Researcher: Which surface does this nanobody cover? The target is a thioesterase superfamily protein from Halobacteriales.

Target sequence: MTGPSKTSSERVLAETGLLSWLGITIVEESEGNAVLRLPHRKELTNPNGDTLHGGVLATLLDNAAGTALRTVLKDPETALYATTEMNLSYLRPATGDLRAEARVRRHGRSLAVIEVDIVSERTPGEWTTVVVGRASYYVDEGE

Starting nanobody: QVQLQESGGGLVQAGGSLRLSCAASGNTRSFRHMGWYRQAPGKEREFVAAIFSLGSTDYADSVKGRFTISRDNAKNTVYLQMNSLKPEDTAVYYCASLTDGYWGQGTQVTVSS

Co-folded model of the target and the binder:
């Protein structure tokens, strides 16, 4: 049975013009984990070739982390949360479609830490890790 | 620096099953995103399956529904369960670290008709 209603994260992606324009989609979201995709497009590349702009990768990391976080919030529609830090190590040029994998590392009283890897696939089966990183969030769920 | 050792290959009749193992040693930070590839004689090496650090997976169309990749992080080991084997699955199967680009030595799988 397919679920007709959108998750909080699906609504964020659909209703945010930047994210919708980037083509970010959710592959999986489940307790503490998220997998997102972003197809390679020429409009997203640096002027010197096929390498995706580093800001595109950072945007994907932030949204993958946010999607993972929302899966463990009591009520993601009403919780207050905001990114406080992002750390990215750019390991290799990203020249293909992107897949981001986010996992909540810590969900404390007011702080959440999410680890994110981004891999790129230029041709089928040719995966390359292009970013390892993490995001930290302030979290206030009330009560 | 990671060293990858495949095992579990062999000869099997069509329709049979095998389970391949890939044990990683050395730098375990490289045991994050792992894959299986295969190369039949005279052909290019081709993708079979990938498993990512969070456990999500990707498969070549030719093996979907028949092969299952899995991992045991405590043992730094990746598995490939191969069911409903066909003669066209005959190849040397290689384990690979997708982070570092390291490959194992390969294990032969031969499927007789």

Modeller: It covers a set of strands and nearby loops, where the target's V119 and W127 lie among charged residues such as R99, E101 and D117. All three CDRs and some framework residues take part. Numbering is sequential along each chain, not an antibody scheme. Every structure and outcome here is computed, and none is measured. Each variant is compared with the reference, the best design up to that point.

Researcher: What does S53G in CDR2 do?

Modeller: Predicted affinity increases. The serine only grazes the target's E101 and D117, whereas glycine hydrogen-bonds to E101 through its backbone. Elsewhere, binder R32 gains a salt bridge with target E115, though it also nears the like-charged R103, and binder D58 gains a hydrogen bond to target W127. Losing the side chain may let the loop settle closer. This variant becomes the reference.

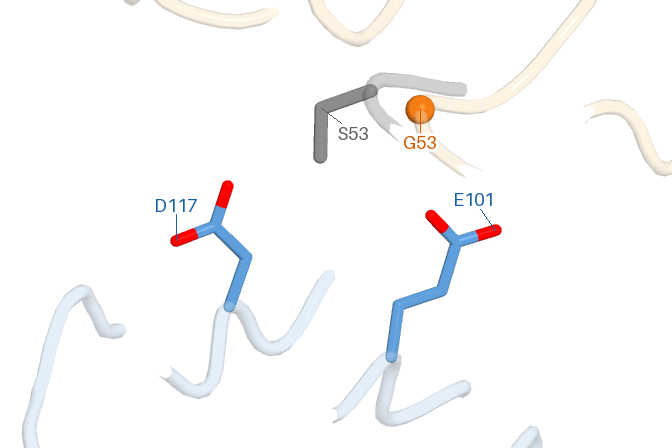
S53G beside target E101 and D117, with the old side chain gray, the new one orange and target residues blue. Dashes in these pictures mark polar contacts in a single prediction; the description keeps to bonds found in a majority of the models.

Researcher: And R29Y, in CDR1?

Modeller: Predicted affinity is essentially unchanged. Arginine forms a salt bridge with target D117 and rests against V132, and tyrosine keeps only the V132 contact. That salt bridge seems dispensable, or the ring makes up for it. The reference keeps R29.

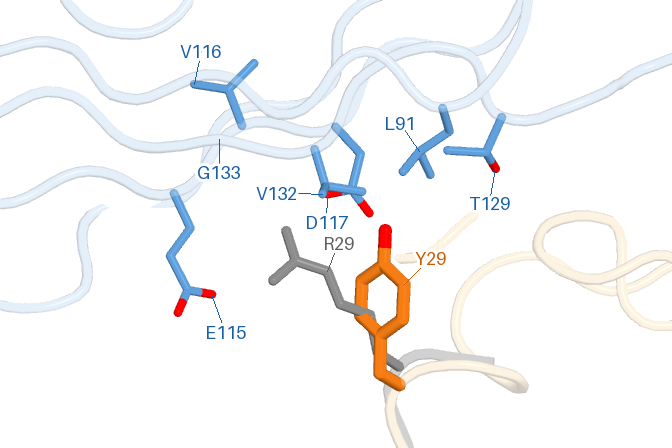
R29Y with target residues including E115, D117 and V132.

Researcher: How does G101P in CDR3 fare?

Modeller: It gives a predicted gain and is carried forward. Glycine has no stable contact with the target, proline merely brushes target R92, and binder L98 stops leaning on target W127. These contacts don't explain the gain, though proline might help by restraining a flexible loop.

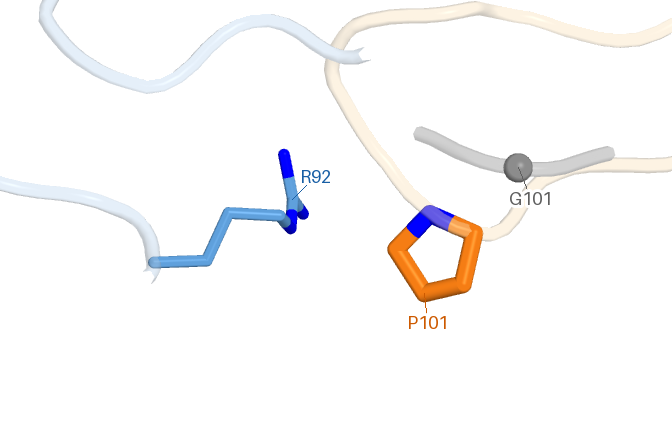
G101P near target R92.

Researcher: What about L54R in CDR2?

Modeller: Predicted affinity is much lower, so the leucine stays. It nestles against the target's N33, E101 and R103, with a backbone hydrogen bond to E101. With arginine, the model cannot place the binder reliably. A long, positive side chain may be a poor fit beside R103.

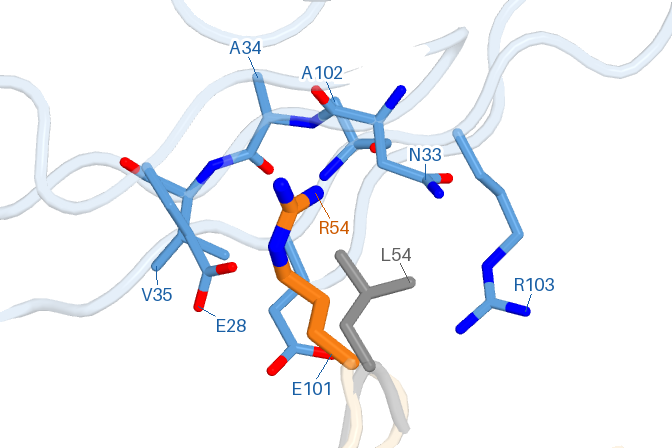
L54R overlaid on the reference pose, with target residues including N33, E101 and R103.

Researcher: What happens with D100E in CDR3?

Modeller: There is no real change in predicted affinity, and the reference stands. Both acids make only glancing contact with target R92, while binder R32 now comes near the like-charged target R105. The extra length appears to matter little when the negative charge is kept.

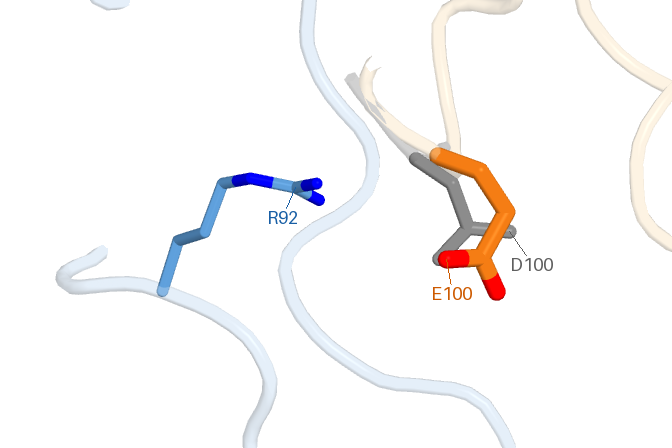
D100E near target R92.

Researcher: And D58K in CDR2?

Modeller: That is a large predicted loss, and it is not kept. The aspartate hydrogen-bonds to target W127 but sits near the negative E121, so reversing its charge could look attractive. Yet the lysine variant has no dependable binding geometry. Lysine cannot accept a hydrogen bond from the tryptophan ring, which may matter more than the repulsion.

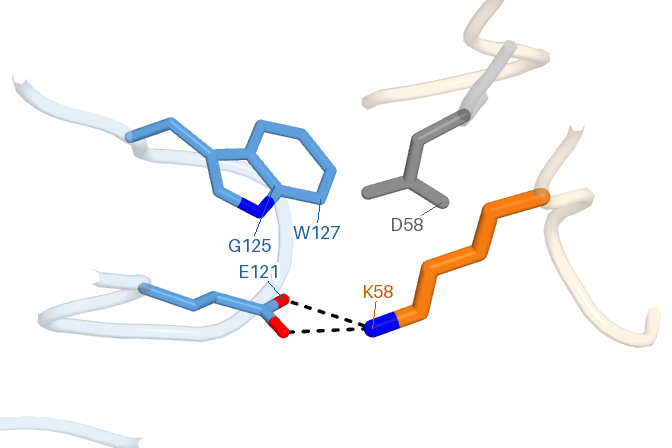
D58K with target E121, G125 and W127.

Researcher: Where does T99V in CDR3 lead?

Modeller: Predicted affinity decreases, so threonine remains. Valine preserves the backbone hydrogen bond to target R92 but loses both the hydrogen bond and the packing with target T129. Binder R29 also lets go of target D117 and V132, while binder R32 gains packing against D117. The two side chains are similar in shape, which points to the hydroxyl as the useful feature.

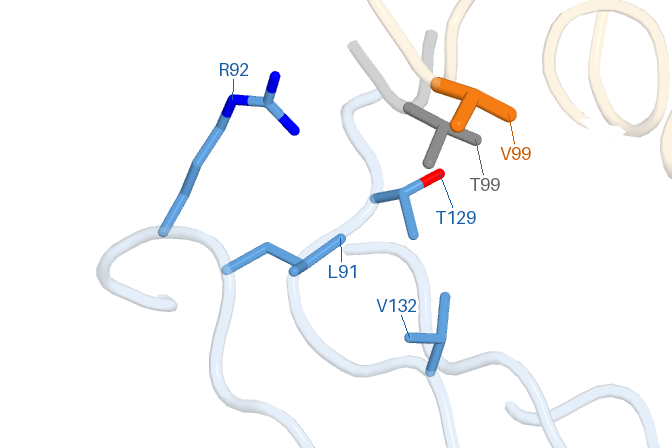
T99V with target L91, R92, T129 and V132.

Researcher: What does F52Y in CDR2 do?

Modeller: Predicted affinity decreases sharply, and the swap is dropped. Phenylalanine lies against the target's V119 and W127, while the tyrosine variant yields no trustworthy pose. This hydrophobic spot probably lacks either room or a partner for the added hydroxyl.

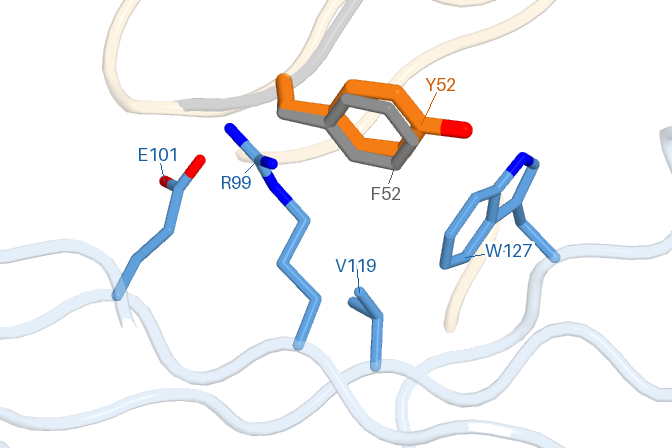
F52Y overlaid on the reference pose, with target R99, E101, V119 and W127.

Researcher: How about P101E in CDR3?

Modeller: Predicted affinity stays about level, so the reference keeps proline. Where proline hardly reaches target R92, glutamate presses against it, forms salt bridges with target R92 and R122, and hydrogen-bonds to target T128. Binder L98 also regains its packing with target W127. The new bonds may only offset the cost of shedding water and losing proline's stiffness, so a richer set of contacts need not mean a better design.

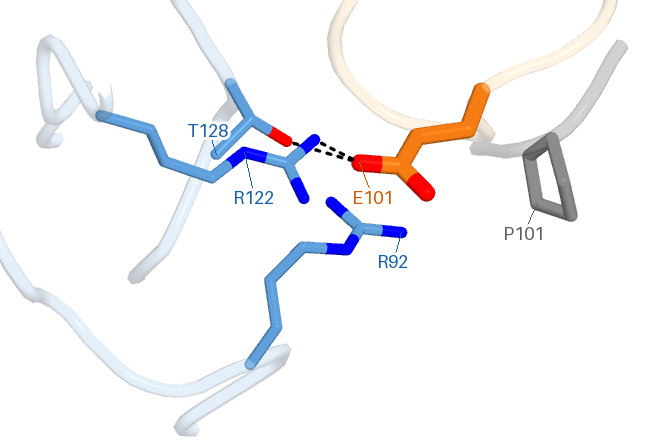
P101E with target R92, R122 and T128.

Researcher: And D58N in CDR2?

Modeller: Predicted affinity is far lower, and aspartate stays. Asparagine removes the charge clash with target E121 but loses the hydrogen bond to target W127, only skimming W127 and R99. Binder R29 loses target D117 and V132, and binder R32 moves away from target R103. Binder Y37 gains contact with target G125, and binder L54 with target A102 and R103, suggesting a shifted pose. Together with the lysine result, this implies that the carboxylate is worth having despite its acidic neighbour.

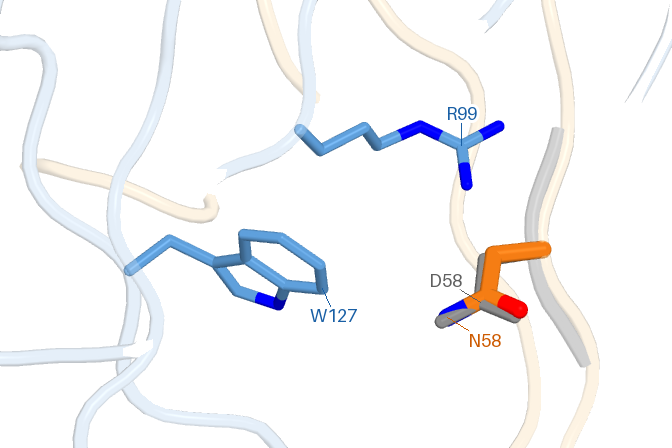
D58N with target R99 and W127, the reference binder overlaid on the variant's pose.

Researcher: What comes of L98Q in CDR3?

Modeller: A large predicted loss follows, so it is set aside. Leucine's backbone hydrogen-bonds to the target's T128 and T129, including a backbone-to-backbone bond with T129. The glutamine variant cannot be positioned with any certainty. Glutamine has the same backbone, so those bonds alone don't explain the result, but the nonpolar side chain may help hold the loop in place.

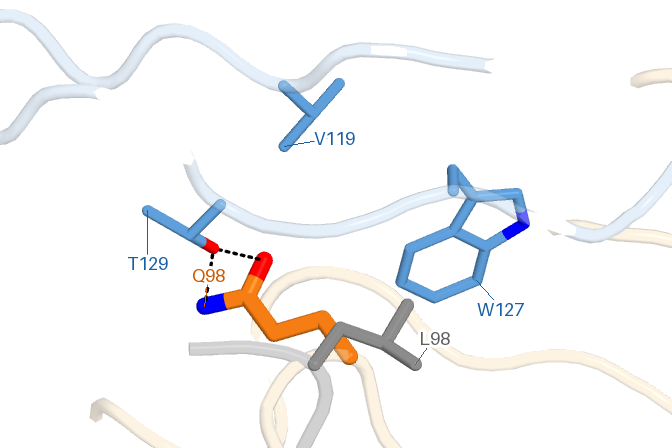
L98Q with target V119, W127 and T129.

Researcher: How does F52I in CDR2 compare?

Modeller: Predicted affinity is much lower, and phenylalanine is retained. Its ring covers target V119 and W127, whereas with isoleucine the model finds no convincing arrangement. Considering tyrosine as well, neither hydrophobicity nor a ring seems sufficient alone. The site appears to need a flat side chain that is also entirely nonpolar.

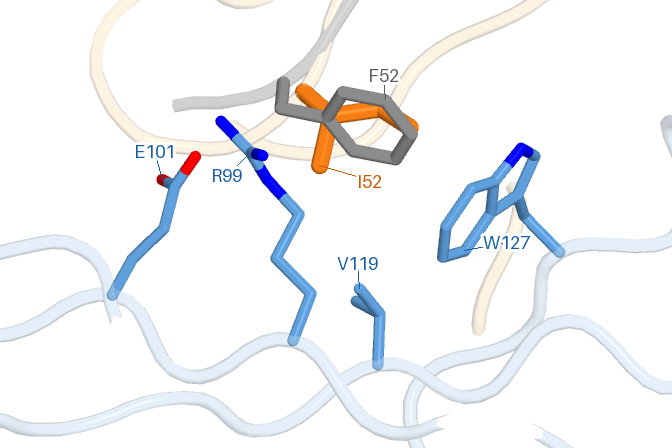
F52I overlaid on the reference pose, with target R99, E101, V119 and W127.

Researcher: What about S56G in CDR2?

Modeller: It brings a large predicted gain and becomes the reference. Serine's hydrogen bond to target R99 gives way to a faint contact, but other residues engage. Binder H33 now rests on target E101, and in the framework Y37 hydrogen-bonds to target E126 while F47 lies against it. Glycine may let the loop adjust so that the whole binder seats better, outweighing the local loss.

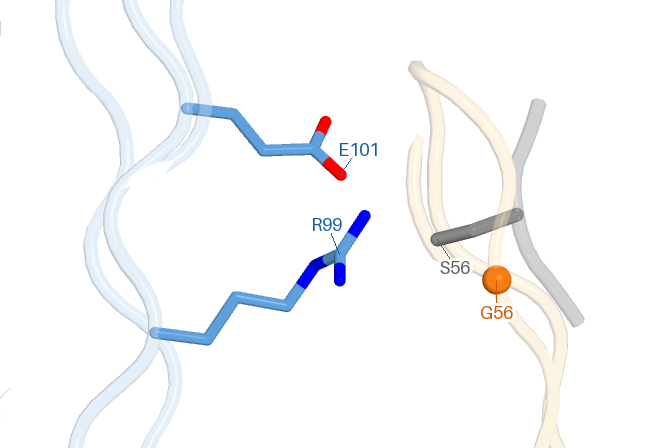
S56G beside target R99 and E101.

Researcher: And D100R in CDR3?

Modeller: Predicted affinity decreases steeply, leaving the reference as it is. The aspartate has only marginal contact with target R92, yet with arginine the binder's placement becomes uncertain. Since glutamate is tolerated, repulsion from R92 is a plausible cause, although bulk could contribute.

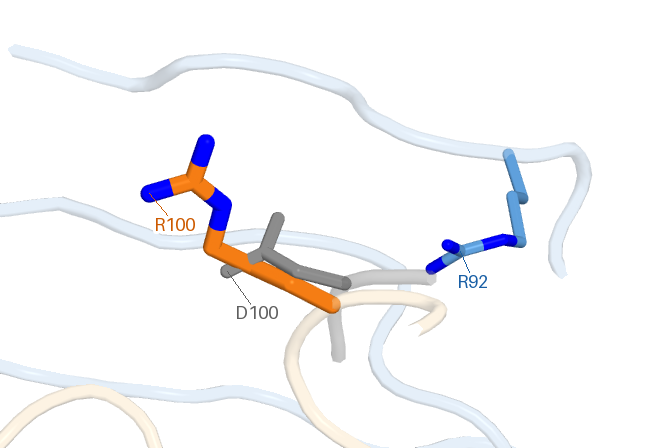
D100R overlaid on the reference pose, near target R92.

Researcher: What does G55D in CDR2 do?

Modeller: The result is a large predicted loss, so glycine stays. Its backbone hydrogen-bonds to target R99, and the aspartate variant has no reliable pose. An acid might seem suited to that arginine, but the turn may need a backbone shape that glycine adopts most easily, or have no space for a side chain.

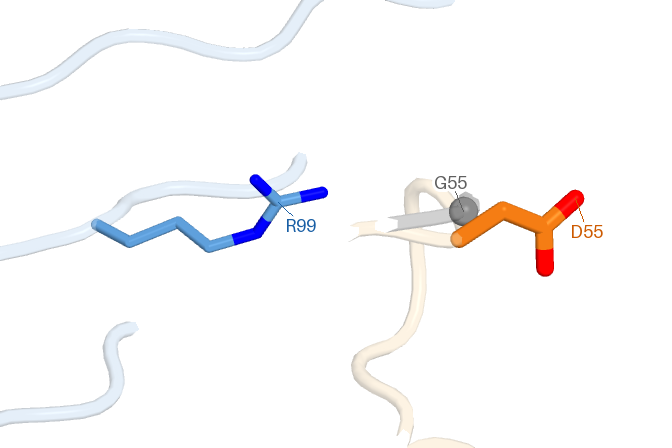
G55D overlaid on the reference pose, near target R99.

Researcher: Which design is best overall?

Modeller: The one carrying S53G+S56G+G101P. Its predicted affinity is far higher than that of the start, and its interface is modelled with confidence.

Final sequence: QVQLQESGGGLVQAGGSLRLSCAASGNTRSFRHMGWYRQAPGKEREFVAAIFGLGGTDYADSVKGRFTISRDNAKNTVYLQMNSLKPEDTAVYYCASLTDPYWGQGTQVTVSS

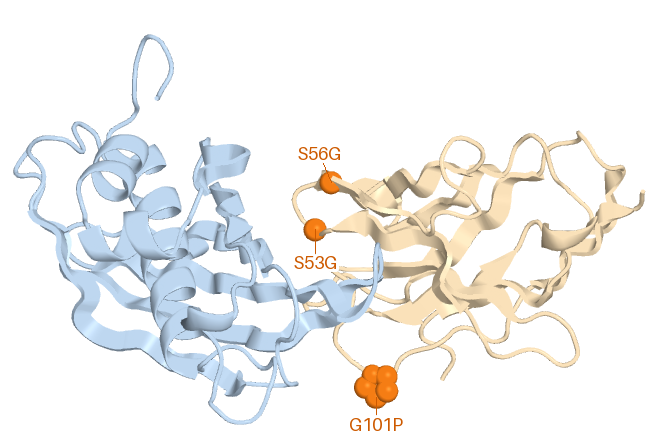
The final complex, with the target pale blue, the binder pale orange and the side chains that differ from the start as orange spheres.

Researcher: So what does this target want from a binder?

Modeller: The predictions favor a closely fitting CDR2. Binder F52 supplies a nonpolar ring for target V119 and W127, L54 fits against target N33, V35, E101 and R103, and D58 offers a carboxylate to W127. Glycines suit binder positions 53, 55 and 56, with the first two bonding to target E101 and R99 through their backbones.

In CDR3, they favor leucine at 98 and threonine at 99, both engaging target T129, an acid at 100 near target R92, and proline or glutamate at 101. In CDR1, R32 pairs with target E115 and D117, and H33 also bonds to D117, while position 29 accepts arginine or tyrosine. Framework Y37 and F47 meet target E126, though neither they nor R32 and H33 are tested by a swap.

The predictions argue against arginine at binder positions 54 and 100, lysine or asparagine at 58, aspartate at 55, tyrosine or isoleucine at 52, glutamine at 98 and valine at 99. On this surface, they favor letting the loops settle over adding charges to match nearby target residues.